# Shaping a nanobody against TcmI

A tryptophan set in a helix marked one side of this site on TcmI, a tetracenomycin polyketide synthesis protein from Thermomonosporaceae. From there, the site ran along a serine-rich helical stretch and into a loop holding another tryptophan. The binder was a nanobody of 113 residues.

Target sequence: MSRTLIVAKMDRDNADEVKRIFAESDNSELPHLLGVRERRLYRFHDLYFHSIESDESLAAPLAEVRENPLWIDINSRLSGLISAYDPQTWRSPRDAMAEEFYLWRPSR

Starting nanobody: QVQLVESGGGLVQPGRSLRLSCAASGYIGSNPNMAWYRQAPGKQRELVASINRPGKKDYADSVKGRFTISRDNGKNTVYLQMNSLKPEDTAVYYCNVLFGWYWGQGTQVTVSS

Predicted starting complex, target first:
Amino acid sequence: MSRTLIVAKMDRDNADEVKRIFAESDNSELPHLLGVRERRLYRFHDLYFHSIESDESLAAPLAEVRENPLWIDINSRLSGLISAYDPQTWRSPRDAMAEEFYLWRPSR
Amino acid sequence: QVQLVESGGGLVQPGRSLRLSCAASGYIGSNPNMAWYRQAPGKQRELVASINRPGKKDYADSVKGRFTISRDNGKNTVYLQMNSLKPEDTAVYYCNVLFGWYWGQGTQVTVSS
């Protein structure tokens, strides 16, 4: 089980359209191809947070769907609604992934 | 299959202008984010300019006022107009779409007297 947190910029007014785009994409085979088990989208001022729980790291599944129209389409539809948090440091999609620096769980 | 082909690079004297073009073929969706990056020898690739779906443009501080990014709405083509070129603009310029998912092979720009 793996968790990925994506951080970006989003105009607050874009949240409903972003939700609709993900709802449509999540009704396709794409989440299955990526091994996604849970998706959560958060808005805070002009910030966008996207938490993904998946079976494994997304790295290999993402490489496999690189030319898949479903993947290209959702990324194209989002690109006008979501933008890099810091364009000057953005060189690849990994630069939107937050670094986990602390994890706690009950001993159970 | 997505392919990006840059053109318009070359050798020019300081103070001159160049216009770069990048044509995308294959499916990239409608109106994706498009950008220009550059990489000088021994340096990391850096953002030069980007343009998103609504048309918002972002520029590196080092090129503001000299470079202009634009897009042809119907042709999946992005342009970079580079005015007042300086030797420090010497680099390979790369086209990018969809936030770094797809890259061109690059075009060389050399600014030298």

All complexes described here were models, and all binding outcomes were predictions drawn from them, not measurements. Residues are numbered sequentially along each chain, not by an antibody scheme.

Initially, the nanobody's CDR1 lay along target residues P69 to S79, CDR2 met S79 and G80, and CDR3 reached both W71 and W90. Framework residues also touched the target. At each step, a script mutated the best design so far, called the reference. Mutations always refer to the nanobody.

## Step 1: W101Q and Y102V

In CDR3, W101 packed against target L62, W71 and P93, while Y102 rested on target R66. Both also hydrogen-bonded to R66. Replacing them with glutamine and valine was predicted to impair binding severely, and the starting design remained the reference. The variant had no reliable placement on the target. Losing both aromatic rings probably removed too much nonpolar surface, though the blame could not be divided.

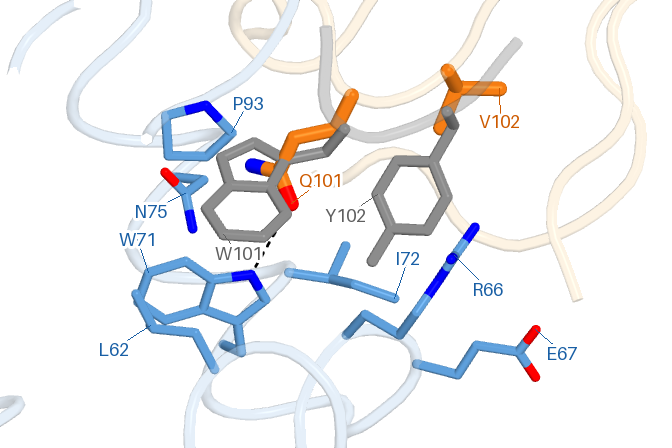
W101Q and Y102V near target L62, R66, W71 and P93, with old side chains in gray, new ones in orange and target residues in blue. In every panel, a dashed line is a polar contact in that particular model; the text goes by what most predictions agree on, which may be fewer bonds.

## Step 2: L98M

L98, in CDR3, lay against target N75 and S76. Methionine here was superior by the score and was carried forward. It touched the same residues, and the nanobody's P32 now packed on S76 too. An unbranched, flexible side chain may have fitted the helix more closely and let CDR1 settle beside it.

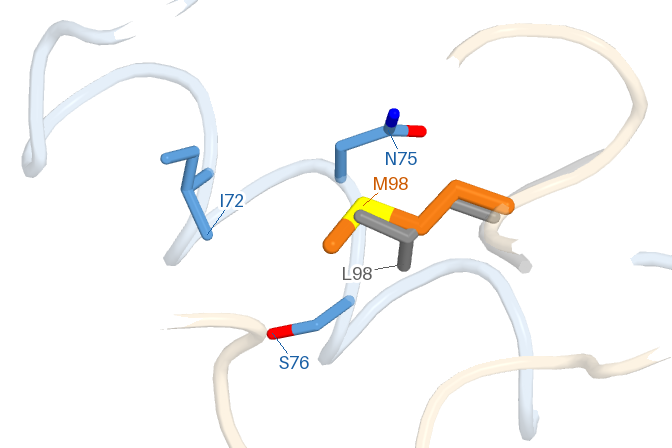
L98M beside target I72, N75 and S76.

## Step 3: N52Y and Y59H

Both mutations were in CDR2, where N52 only grazed target S79 and Y59 only grazed target Q88. The pair was predicted to improve binding, so both joined the reference. Y52 packed against target S83, while H59 made no lasting contact. The tyrosine's longer reach was a plausible explanation, but neither mutation was tested alone.

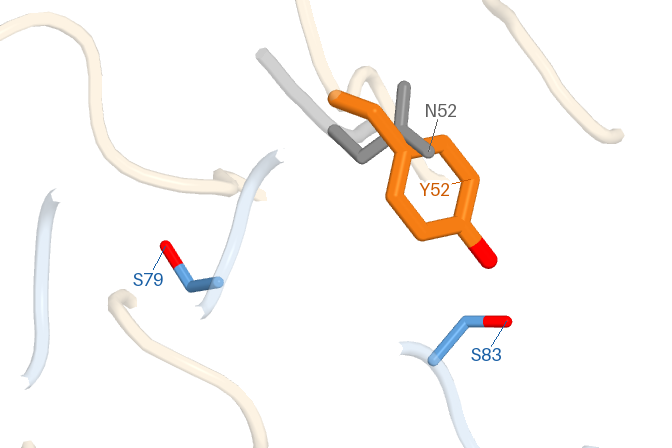
N52Y with target S79 and S83.

## Step 4: Y27R and G29Y

In CDR1, Y27 covered target P69, I72 and D73 and hydrogen-bonded to D73, whereas G29 hardly reached I72 and S76. By the score, the double mutant was about level with the reference, which stayed in place. R27 merely brushed I72. Y29 packed on target R77 and made a backbone hydrogen bond to S76, while the nanobody's S30 lost its own. Gains and losses may have cancelled.

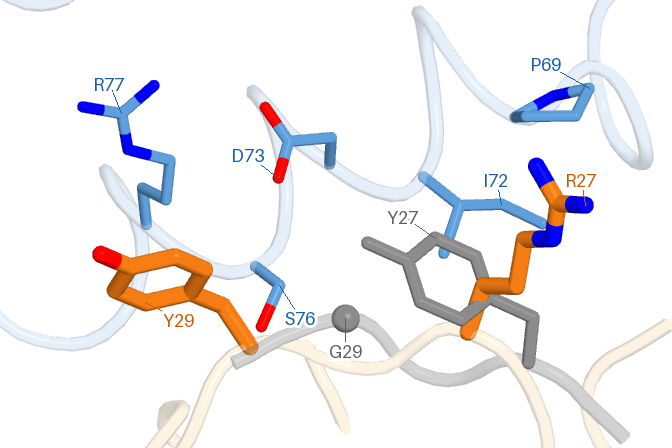
Y27R and G29Y along target P69, I72, D73, S76 and R77.

## Step 5: N33Q and Y102D

N33, in CDR1, packed on target S79 and made a backbone hydrogen bond to it, and Y102 lay on target R66. This pair proved far inferior by the score and was dropped. D102 formed a salt bridge with R66, but Q33 barely reached the target. The nanobody's P32 also left S76, and its Q44 left R91. An exposed salt bridge competes with water, and this one apparently could not offset the losses.

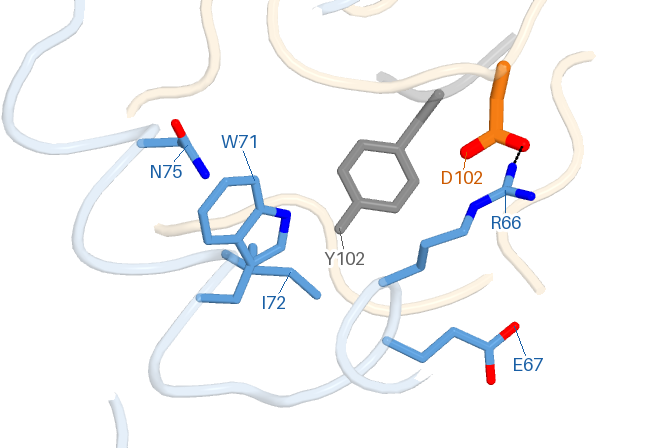
Y102D among target R66, E67, W71, I72 and N75.

## Step 6: M98N

M98 packed against target N75 and S76. A large impairment of binding was predicted for asparagine, so methionine stayed. N98 only skimmed the helix, and the nanobody's P32, N33 and Y52 lost their packing, although its N31 gained hydrogen bonds. The shorter, polar side chain probably left a gap. Even beside polar target residues, nonpolar bulk seemed to serve better.

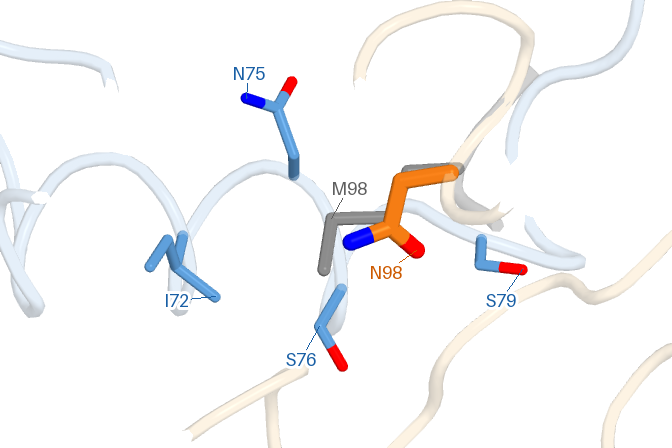
M98N facing target I72, N75, S76 and S79.

## Step 7: W101N and Y102W

This step replaced W101, which sat against target L62, W71 and P93, and Y102, which sat against R66. The variant was inferior by the score and was set aside. N101 packed on R66 and hydrogen-bonded to it, while W102 packed on target I72. Neither covered L62, W71 or P93, suggesting that a tryptophan one position along could not do the same job.

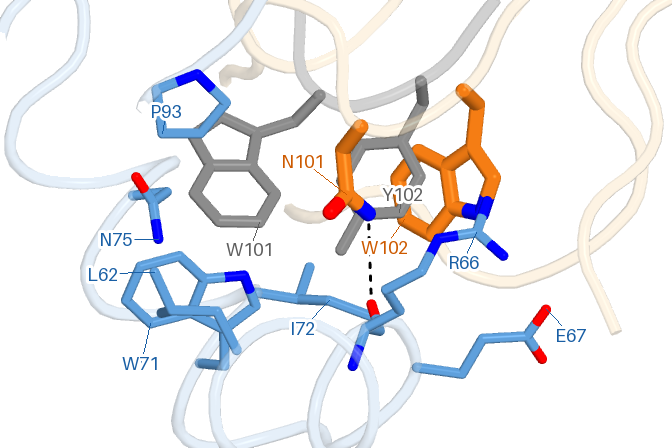
W101N and Y102W around target L62, R66, W71, I72 and P93.

## Step 8: N33L and Y102V

Leucine replaced N33 at target S79, and valine replaced Y102 at target R66. Together they were predicted to impair binding, and neither was kept. L33 preserved the S79 contacts, but V102 had no steady partner, and the nanobody's V2, S30 and Q44 lost hydrogen bonds. Valine was perhaps too short to reach R66, though leucine could have contributed to the decline.

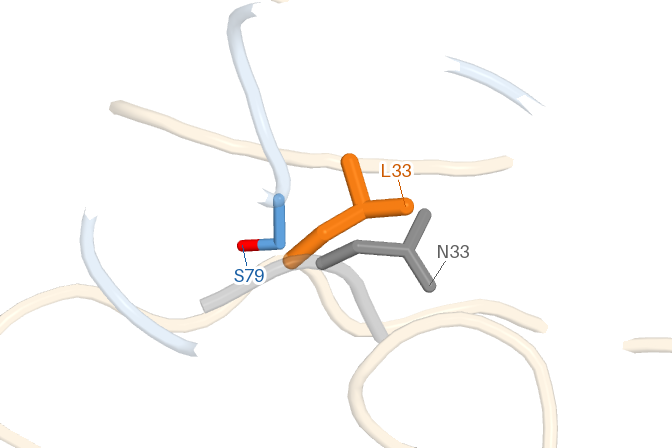
N33L next to target S79.

## Step 9: N33S and F99E

N33 touched target S79, and F99 in CDR3 spread over target S79, I82, S83 and W90. The double mutant fell far below the reference by the score and was discarded. No dependable pose emerged. Placing a charged glutamate against isoleucine and tryptophan was a likely cost, but its effect was not separated from the serine's.

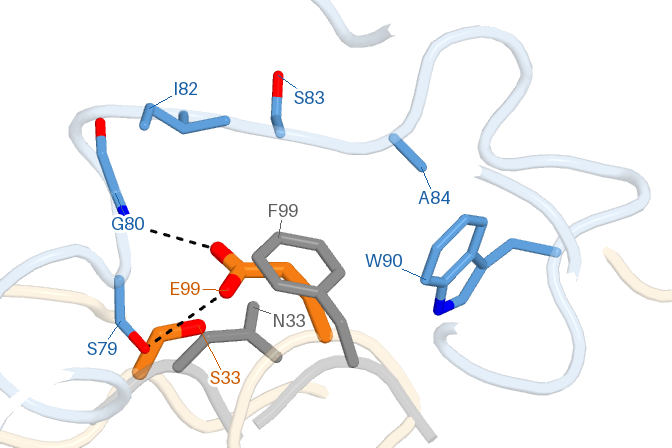
F99E and N33S near target S79, I82, S83 and W90.

## Step 10: M98Y

Tyrosine took the place of M98 on target N75 and S76. It was predicted to impair binding and was not adopted. Y98 retained that packing and added a hydrogen bond to the S76 backbone, but the nanobody's P32, Y52 and F99 each lost a packing contact. The rigid ring may have displaced its neighbours.

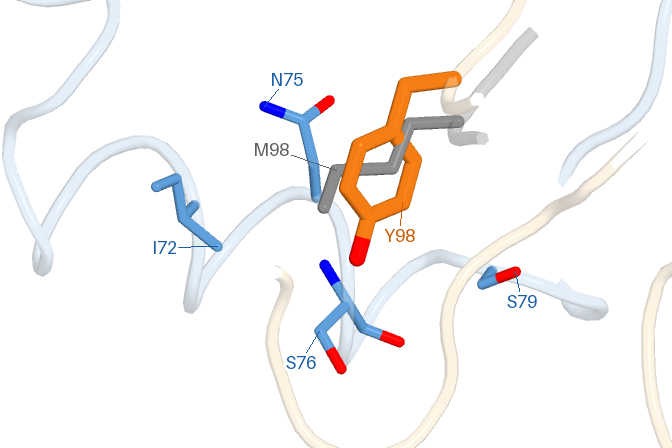
M98Y against target I72, N75, S76 and S79.

## Step 11: Y52W and W101N

Y52 rested on target S83, and W101 on target L62, W71 and P93. With both mutated, the design was greatly inferior by the score, and the reference stood. The model could not place this variant with confidence. Losing W101 was a likely cause, but N101 had allowed a pose in step 7, so W52 or the absence of W102 may also have mattered.

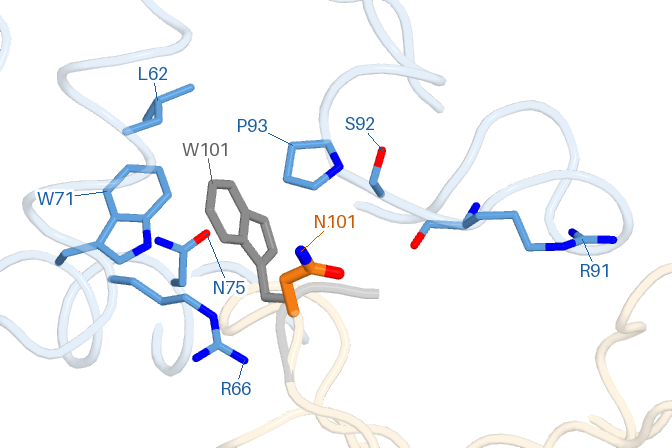
W101N amid target L62, R66, W71 and P93.

## Step 12: M98L

This mutation exchanged M98, on target N75 and S76, for the original leucine. The reversion was inferior by the score, so M98 remained. L98 touched the same residues, but the nanobody's P32 lost S76 and its F99 lost S83 and W90. In agreement with step 2, the side chain's shape seemed to influence how the surrounding loops sat.

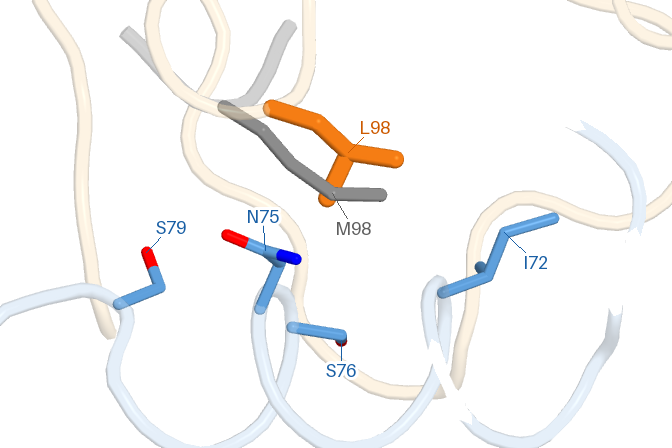
M98L alongside target I72, N75, S76 and S79.

## Step 13: W101Y

Here W101 alone was changed, at its seat on target L62, W71 and P93. Tyrosine was predicted to impair binding sharply and was rejected. The variant had no trustworthy pose. This isolated the importance of W101: aromatic character was not enough, and the broad, fused rings of tryptophan were probably needed to span the patch.

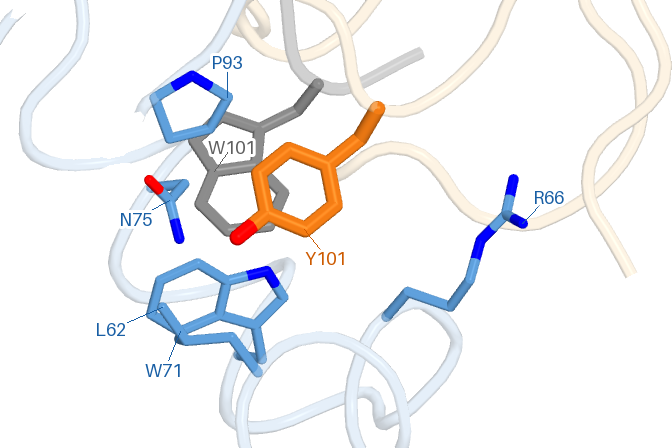
W101Y with target L62, R66, W71, N75 and P93.

## Step 14: P32D

P32, in CDR1, packed on target S76. Aspartate made the design far inferior by the score, and proline was retained. No convincing complex was modelled, leaving no new contacts to inspect. Proline restricts the backbone, so the mutation may have loosened the loop as well as bringing a charge to a packed surface.

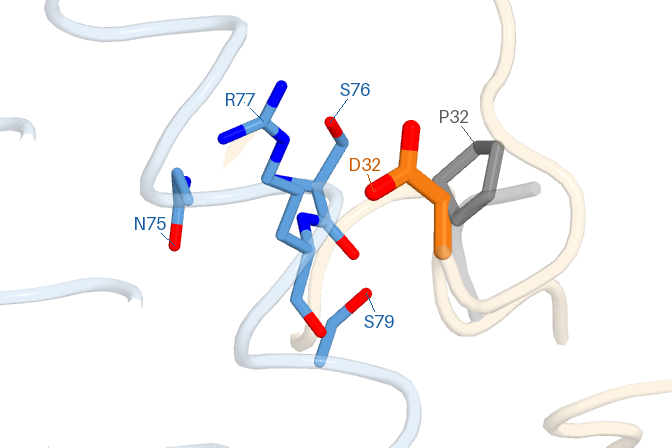
P32D, overlaid on the reference pose, near target N75, S76, R77 and S79.

## Step 15: F99L

F99 lay across target S79, I82, S83 and W90. Leucine was predicted to improve binding, and this variant became the reference. L99 packed only on S79 and W90, but it restored a backbone hydrogen bond to W90 that the starting design had made. A smaller nonpolar side chain may have let the backbone approach more closely.

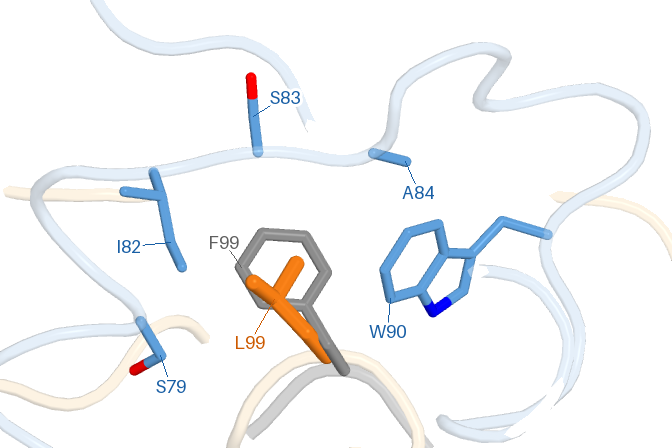
F99L beside target S79, I82, S83 and W90.

## Step 16: N33T

N33 packed on target S79 and bonded to it through the nanobody's backbone. By the score, threonine was inferior, and asparagine stayed. T33 kept those contacts and added a hydrogen bond to the S79 backbone, so the contacts did not explain the result.

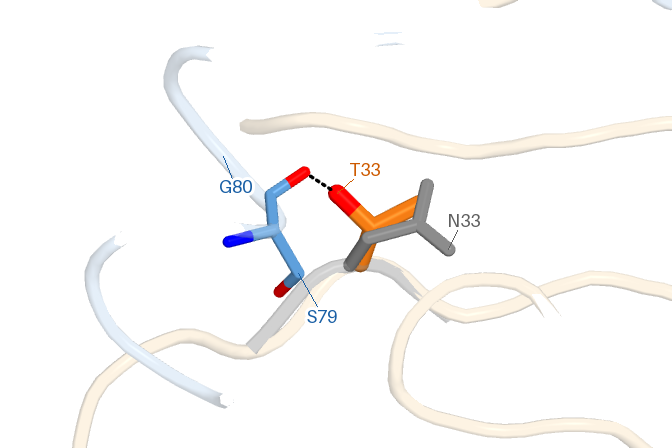
N33T by target S79 and G80.

## Step 17: Y52N and M98D

Y52 packed on target S83, and M98 on target N75 and S76. The prediction for this pair was a severe impairment of binding, and the reference was unchanged. The variant found no reliable pose. Because earlier designs had docked with N52, suspicion fell mainly on the short, charged D98, which also fitted the result for asparagine in step 6.

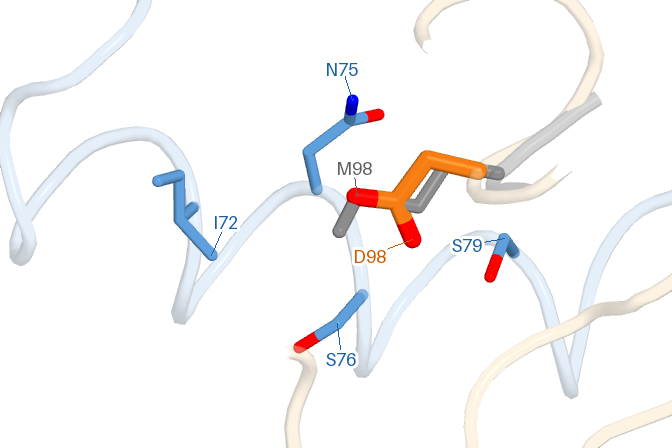
M98D, overlaid on the reference pose, near target I72, N75, S76 and S79.

## What this target wants from a binder

The best design came from step 15 and carried N52Y, Y59H, L98M and F99L. It was far superior to the start by the score, and its interface was modelled with confidence.

Final nanobody: QVQLVESGGGLVQPGRSLRLSCAASGYIGSNPNMAWYRQAPGKQRELVASIYRPGKKDHADSVKGRFTISRDNGKNTVYLQMNSLKPEDTAVYYCNVMLGWYWGQGTQVTVSS

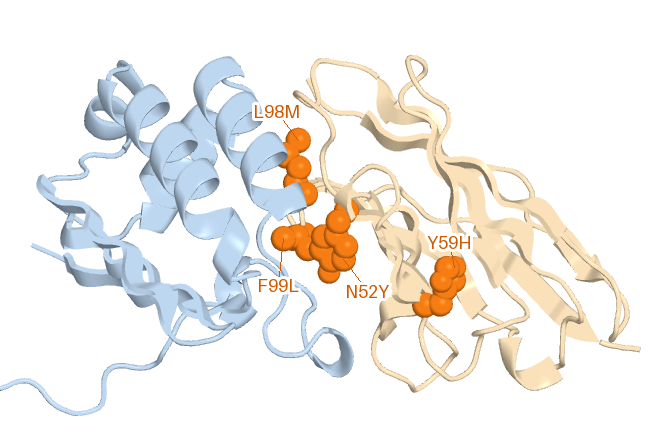
The whole final complex, with the target in pale blue, the nanobody in pale orange and side chains that differ from the start as orange spheres.

The predictions favored a CDR3 built on well-fitted nonpolar packing. Tryptophan at 101 covered target L62, W71 and P93, and every variant lacking it fared worse. Flexible methionine at 98 suited target N75 and S76, while compact leucine at 99 suited S79 and W90. Tyrosine at 102 lay on R66, though it was only ever replaced alongside another residue.

Around this core, the predictions favored keeping P32 on target S76 and N33 on S79. Tyrosine at 52, reaching S83, was supported only together with H59. Y27 could be exchanged without clear cost when paired with G29Y. The nanobody's framework residues Y37, Q44, R45 and L47 met target P87, W90 and R91 but were never varied.

The predictions argued against shrinking W101, placing a short polar residue or a ring at 98, and introducing acidic side chains at 32, 98 or 99, although the last two were tried only in pairs. An added hydrogen bond or salt bridge did not ensure better predicted binding, especially when neighbouring residues lost their packing.